The target is a CBM-cenC domain-containing protein from Halomonadaceae.

Target sequence: MHRKLFSRGLLLALPWIAVPALAADGHDLTFQGDAGFGGPHGGQAVEAALIDAESGEVLATQSGEVSADADPAFSLDFPGALEEGGSYKVNYWIDSNFGGGTVGSCDEPQQDHQWSRTIEMSDGAVSHVETHDPSSLTAVCDSFE

Starting minibinder sequence: MEDIDESGLDFSPEQFRKLHRLLRKYIPIIKAIKRAGASLEEIWAFERFAYRVFKEEIGLTKEQEFQLAQYMYVLFYHYFYKGEQ

All structures and binding outcomes here are computational predictions, not experimental measurements.

The first candidate makes four mutations in the binder, glutamate 47 to histidine, alanine 69 to serine, glutamine 70 to leucine and tyrosine 81 to phenylalanine, and is expected to reduce affinity greatly. In the starting design, Glu47 in helix 2 lies against target Phe98. In helix 3, Ala69 meets target Gln110, Gln70 hydrogen-bonds to the target backbone at Pro134 and Leu137, and Tyr81 rests on target Gly39 and Pro40. A leucine side chain cannot make glutamine's hydrogen bonds, which may contribute, but the candidate has no reliable bound structure and no single mutation can be blamed. The starting design remains the incumbent, the best design so far and the one on which the next candidate is built.

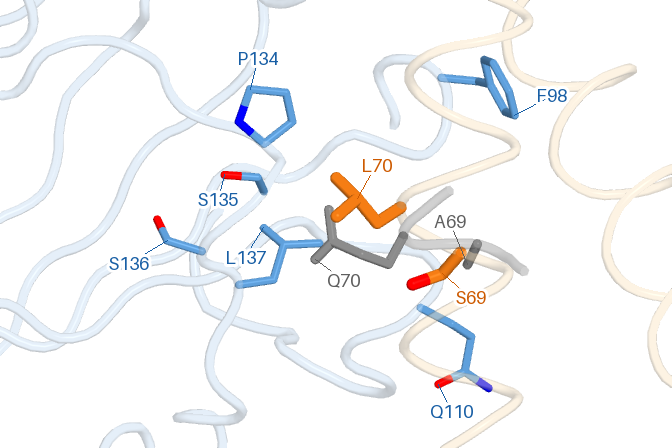
Glutamine 70 to leucine and alanine 69 to serine near target Gln110, Pro134 and Leu137, with old side chains gray, new ones orange and target residues blue. Only one of the repeated predictions is pictured each time, with dashes for its possible hydrogen bonds; the description keeps to bonds found in a majority of the models.

Mutating tyrosine 77 to aspartate is computed to be highly unfavorable. From helix 3, the binder's tyrosine packs against target Pro40, His132 and Pro134, a cluster of rings well suited to an aromatic partner. The calculation cannot place the mutant with confidence. Aspartate is probably too short to cover this surface, and its charge would be costly to shield from water.

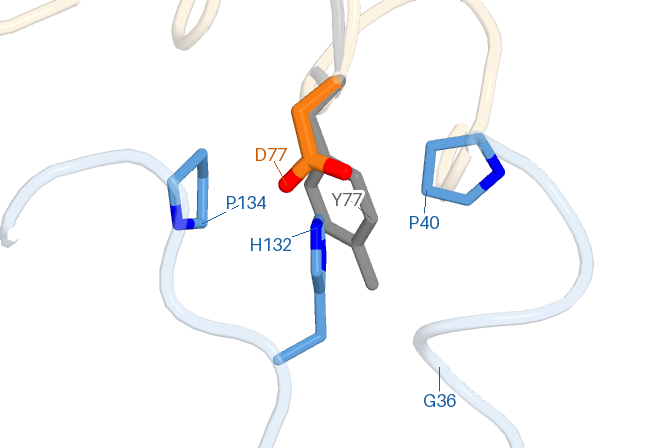
Tyrosine 77 to aspartate, with target Pro40, His132 and Pro134.

Methionine 72 to isoleucine is disfavored by the calculation. Binder Met72, in helix 3, only grazes target Phe98, so direct contacts do little to explain the result or the mutant's uncertain placement. Isoleucine branches close to the backbone and may fit this helical site less well than flexible methionine.

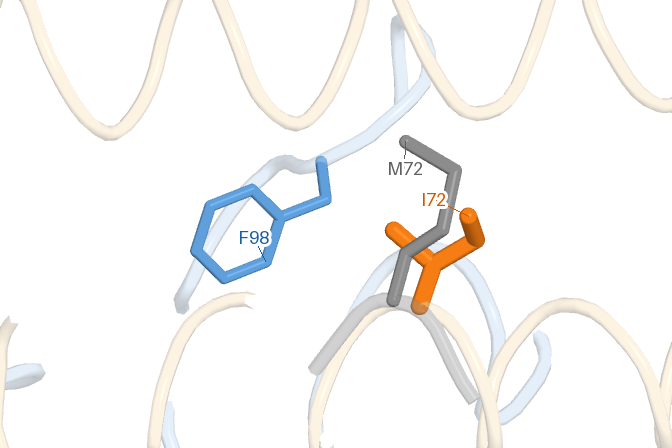
Methionine 72 to isoleucine beside target Phe98.

At the same position, methionine 72 to aspartate is expected to reduce affinity sharply. Again no dependable complex emerges. Aspartate is charged and a poor helix former, whereas isoleucine at least remains hydrophobic. Together the two results suggest that Met72 supports the binder's own structure near target Phe98, with both shape and nonpolar character playing a part.

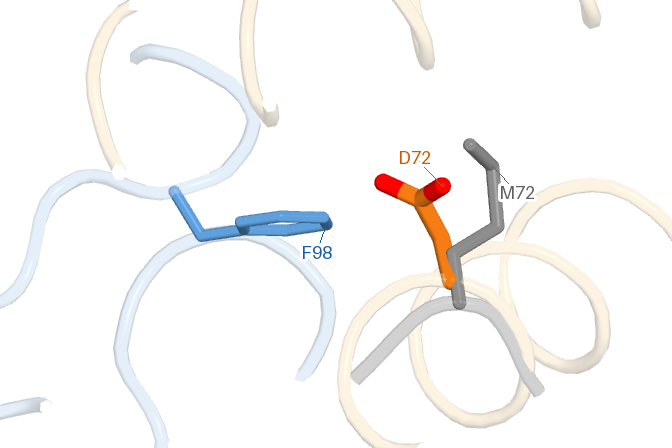
Methionine 72 to aspartate, superimposed on the incumbent's pose, with target Phe98.

The next candidate, tyrosine 73 to isoleucine, is strongly disfavored by the calculation. Binder Tyr73 projects from helix 3 to form hydrogen bonds with target His41 and His132, and it nestles among target His41, His113, Trp115, Pro134 and Leu137. Tyrosine suits such a site because it pairs a broad ring with a polar tip. The mutant's binding mode is unresolved, but isoleucine has neither feature, which is a likely reason for the loss.

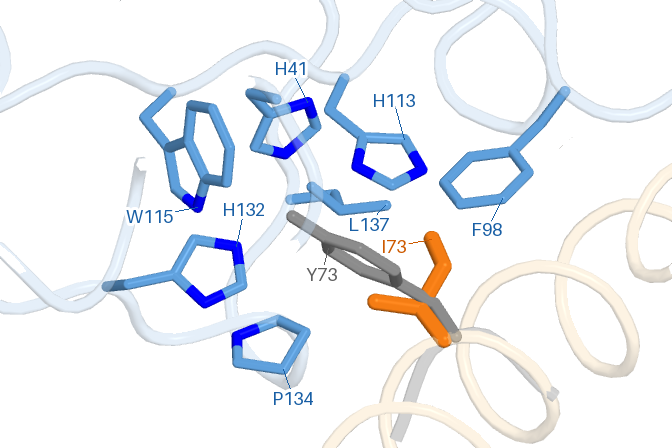
Tyrosine 73 to isoleucine among target His41, His113, Trp115 and His132.

Changing glutamine 70 to glutamate is computed to be very unfavorable. Besides its hydrogen bonds to the target backbone at Pro134 and Leu137, binder Gln70 lies against target Ser135 and Leu137. Glutamate has nearly the same shape, yet gives no trustworthy bound structure. One reading is that backbone carbonyls here welcome an amide donor and repel a carboxylate, which can only accept hydrogen bonds.

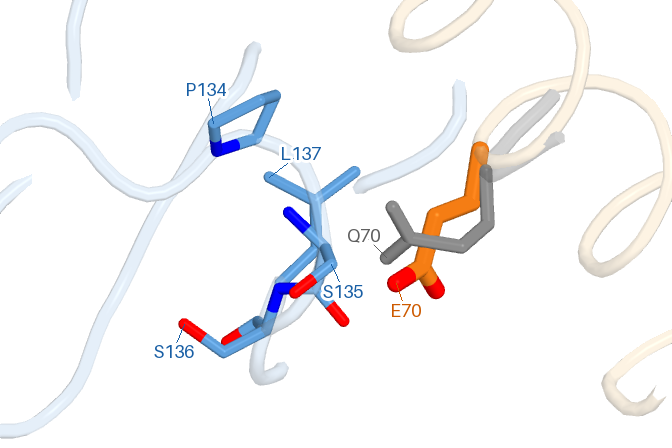
Glutamine 70 to glutamate, overlaid on the incumbent's pose, with target Pro134 through Leu137.

Glutamate 47 to aspartate is expected to reduce affinity by a wide margin. The mutation keeps the charge and removes just one methylene from the binder side chain, which packs against target Phe98, but the complex can no longer be modelled confidently. Shorter reach or a less stable helix 2 could be responsible; that contact alone hardly explains so large an effect.

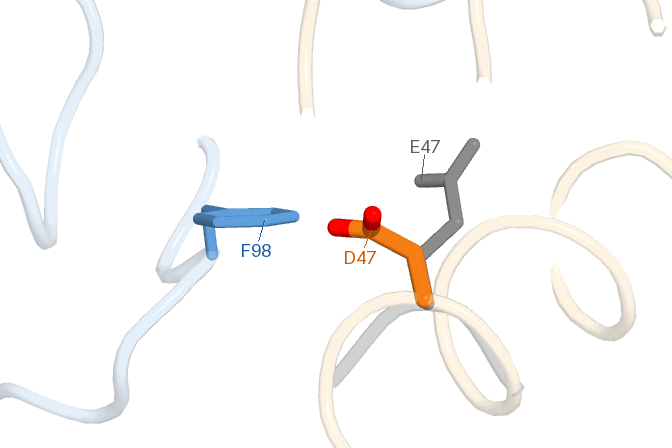
Glutamate 47 to aspartate, placed on the incumbent's pose, next to target Phe98.

A candidate combining tyrosine 51 to phenylalanine, phenylalanine 66 to tyrosine, phenylalanine 76 to alanine and tyrosine 77 to tryptophan is heavily disfavored by the calculation. In the incumbent, Tyr51 of helix 2 covers target Phe98 and Gly99. On helix 3, Phe66 meets target Pro109 and Leu137, Phe76 meets target Phe98, and Tyr77 lies by target Pro40, His132 and Pro134. Alanine removes a ring and tryptophan may crowd its site, but the new contacts are uncertain and the effects cannot be separated.

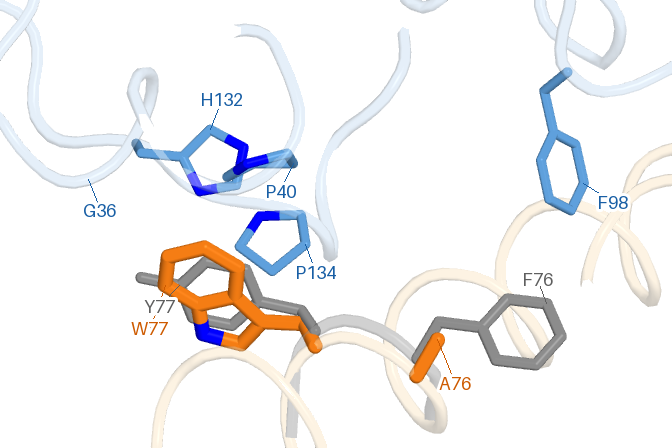
Tyrosine 77 to tryptophan and phenylalanine 76 to alanine on the incumbent's pose, with target Pro40, Phe98, His132 and Pro134.

Tryptophan 44 to histidine is expected to enhance affinity. In helix 2, binder Trp44 hydrogen-bonds to the backbone of target Pro40 and touches target Pro40, His41 and Gln44. Histidine gives up the contact with target Gln44, keeps the others and adds a hydrogen bond to the backbone of target Gly39. Elsewhere, binder Leu40 now reaches target Gly39, while binder Arg48 bonds to the backbone of target Ser96 and lies against target Asn97. The smaller polar ring may let helix 2 settle closer to the target. This candidate becomes the incumbent.

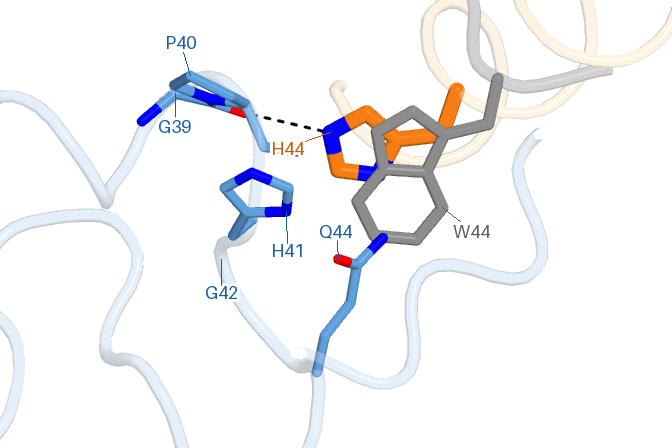
Tryptophan 44 to histidine, with target Gly39, Pro40, His41 and Gln44.

Taken together, histidine 44 to phenylalanine, glutamate 47 to aspartate, lysine 55 to aspartate and glutamate 84 to proline are computed to be highly unfavorable. No bound arrangement is predicted reliably. Phenylalanine lacks the ring nitrogens with which binder His44 can bond to the target backbone, and Asp47 has already fared poorly alone in the starting design. Binder Lys55 in helix 2 only brushes target Gly99, and binder Glu84 in a loop has no lasting target contact, though indirect effects at either remain possible.

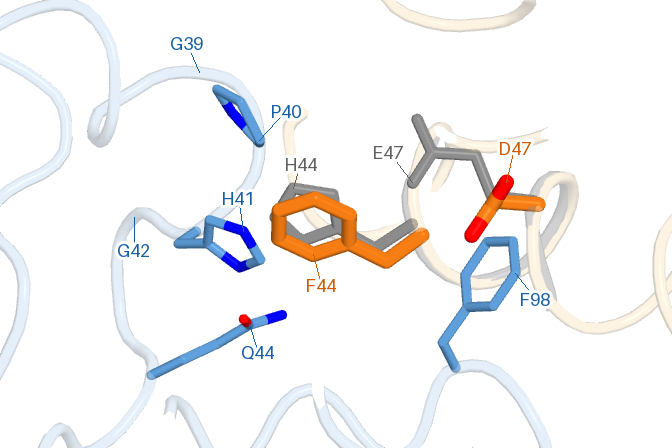
Histidine 44 to phenylalanine and glutamate 47 to aspartate on the incumbent's pose, with target Gly39, Pro40, His41 and Phe98.

Phenylalanine 76 to valine is expected to reduce affinity greatly. The binder's Phe76 packs against target Phe98, one aromatic ring on another, and without it the binder's position becomes uncertain. Valine is also nonpolar, but it is shorter and less suited to a helix. Hydrophobicity alone therefore seems insufficient here.

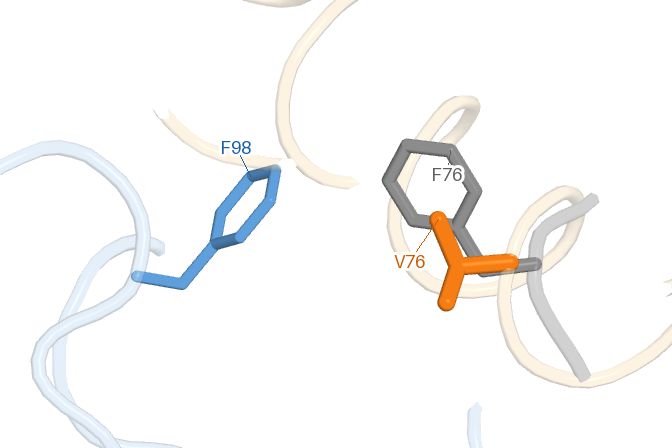
Phenylalanine 76 to valine alongside target Phe98.

The combination of histidine 44 to arginine, phenylalanine 66 to methionine, tyrosine 73 to tryptophan and tyrosine 77 to aspartate is strongly disfavored by the calculation. Here the new contacts can be read. Binder Arg44 bonds to the target backbone at Gly39, Pro40 and Gly42, and Met66 lies on target Pro109 and Gln110. Binder Trp73 shifts toward target Phe98, Pro109 and Gln110, bonding to target His113 instead of His41 and His132. Binder Asp77 retains only target Pro134.

Binder Glu47 and Arg48 also lose their packing with target Phe98 and Asn97, respectively, and Gln70 loses its bond to target Leu137. The new hydrogen bonds apparently do not repay what is given up. Asp77, already computed to be damaging alone, is a plausible contributor.

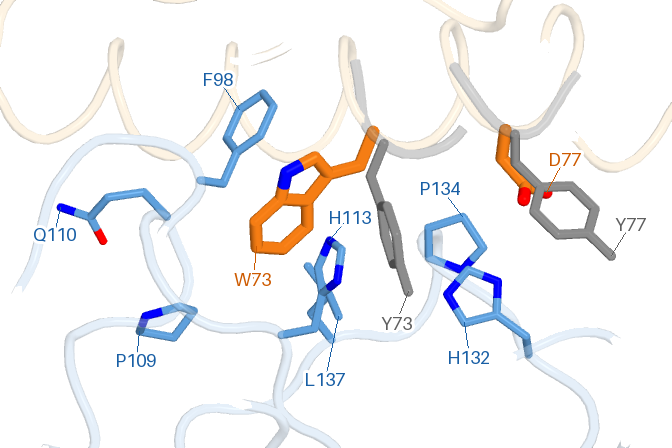
Tyrosine 73 to tryptophan and tyrosine 77 to aspartate, with target Phe98, His113, His132 and Pro134.

Phenylalanine 66 to threonine is computed to be favorable. The binder's ring leaves target Pro109 and Leu137, and threonine lies against target Gln110 instead. A small polar side chain may suit that polar neighbor better, although the contacts do not clearly explain the gain. Indeed, binder Glu47, Arg48 and Gln70 lose the same interactions as in the preceding candidate, so those losses need not be harmful in themselves. The new incumbent carries His44 and Thr66.

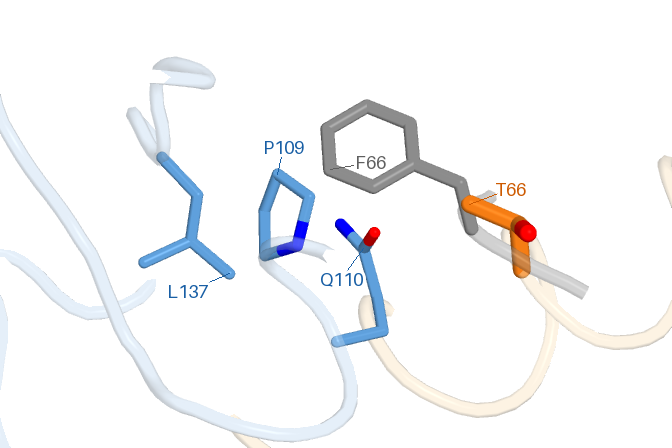
Phenylalanine 66 to threonine near target Pro109, Gln110 and Leu137.

A candidate with leucine 40 to valine, isoleucine 43 to lysine, arginine 48 to lysine and lysine 82 to arginine is favored by the calculation. In helix 2, binder Val40 keeps leucine's contact with target Gly39 and exchanges target Gly42 for Ala68, a small nonpolar partner. Binder Lys48 only skims target Ser96 and Asn97, where arginine makes backbone hydrogen bonds, and binder Gln70 ceases to pack against target Leu137. Binder positions 43, in helix 2, and 82, in a loop, have no persistent target contact before or after. A better fit for valine or a more water-compatible surface at position 43 might help, but neither is tested alone. All four mutations pass into the incumbent.

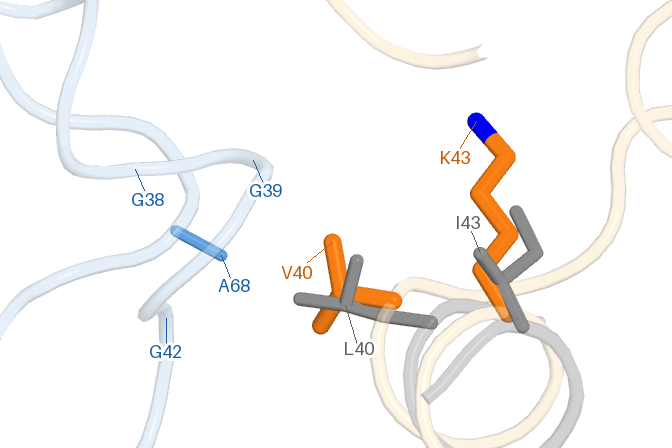
Leucine 40 to valine and isoleucine 43 to lysine, with target Gly39, Gly42 and Ala68.

Introducing tyrosine 51 to lysine, threonine 66 to histidine, glutamine 70 to serine and tyrosine 73 to threonine is expected to reduce affinity steeply. In the incumbent, Tyr51 rests on target Gly99, Thr66 touches target Gln110, Gln70 bonds to the backbone of target Pro134, and Tyr73 bridges target His41 and His132. The candidate cannot be positioned reliably. Threonine, like isoleucine before it, is probably too short to stand in for Tyr73, though the other mutations may add to the cost.

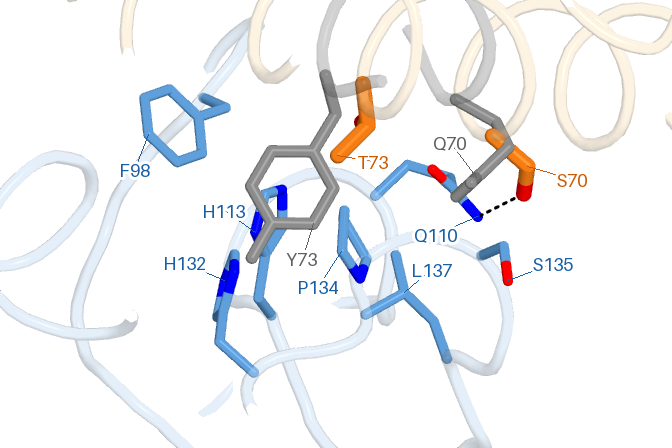
Tyrosine 73 to threonine and glutamine 70 to serine, with target His113, His132, Pro134 and Leu137.

The set of glutamate 47 to leucine, tyrosine 73 to isoleucine, valine 74 to arginine and phenylalanine 76 to leucine is computed to be very unfavorable. It yields no convincing complex and includes Ile73, already predicted to be costly alone. Arginine puts a long, charged chain where binder Val74, in helix 3, meets target Pro134. The leucines replace the binder's Phe76 ring against target Phe98 and its Glu47, now only at the fringe of that same residue. Their separate effects are unknown, and the incumbent stands.

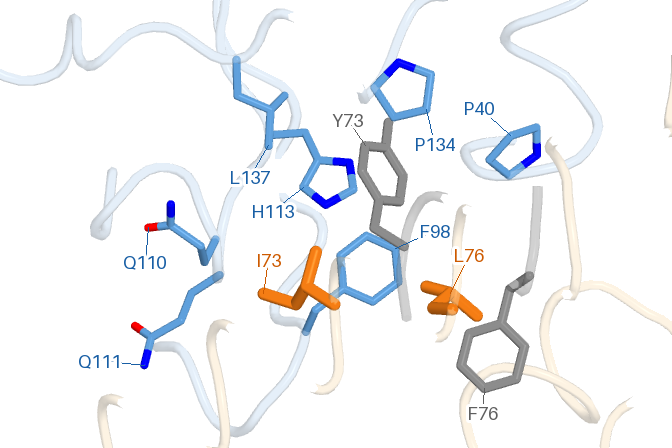
Tyrosine 73 to isoleucine and phenylalanine 76 to leucine, with target Pro40, Phe98, His113 and Pro134.

The best design overall thus carries Val40, Lys43, His44, Lys48, Thr66 and Arg82. Together these mutations are expected to enhance affinity greatly over the starting design, and the interface is predicted with confidence.

Final minibinder sequence: MEDIDESGLDFSPEQFRKLHRLLRKYIPIIKAIKRAGASVEEKHAFEKFAYRVFKEEIGLTKEQETQLAQYMYVLFYHYFYRGEQ

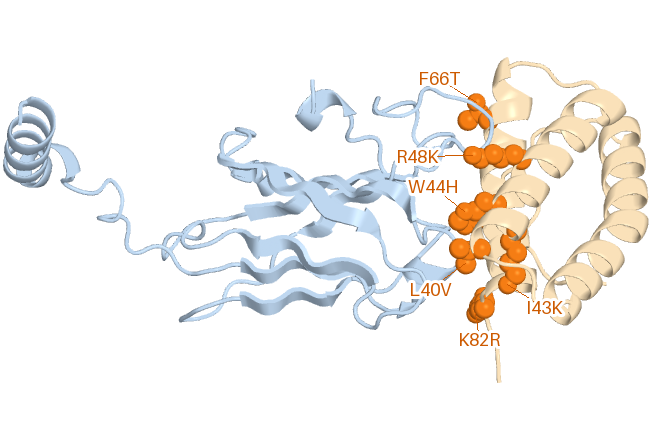
The final complex, with the target pale blue, the binder pale orange and side chains that differ from the start shown as orange spheres.

For this target, the predictions favor a binder that presents aromatic side chains from helix 3: Tyr73 bonded to target His41 and His132, Phe76 against target Phe98, and Tyr77 against target Pro40, His132 and Pro134. They also prefer a neutral amide to a carboxylate at binder position 70, facing the backbone of target Pro134. Binder Tyr51, Ala69, Val74 and Tyr81 complete the packing, although none is tested alone. Smaller residues are favored at binder position 44, where histidine bonds to the backbone of target Gly39 and Pro40, and at position 66, where threonine meets target Gln110. Binder Val40, against target Gly39 and Ala68, is supported only as part of a group.

The predictions argue against replacing the binder's rings at 73, 76 and 77 with short side chains, against acidic residues at 70, 72 and 77, and against even the modest-looking changes to aspartate at 47 and isoleucine at 72.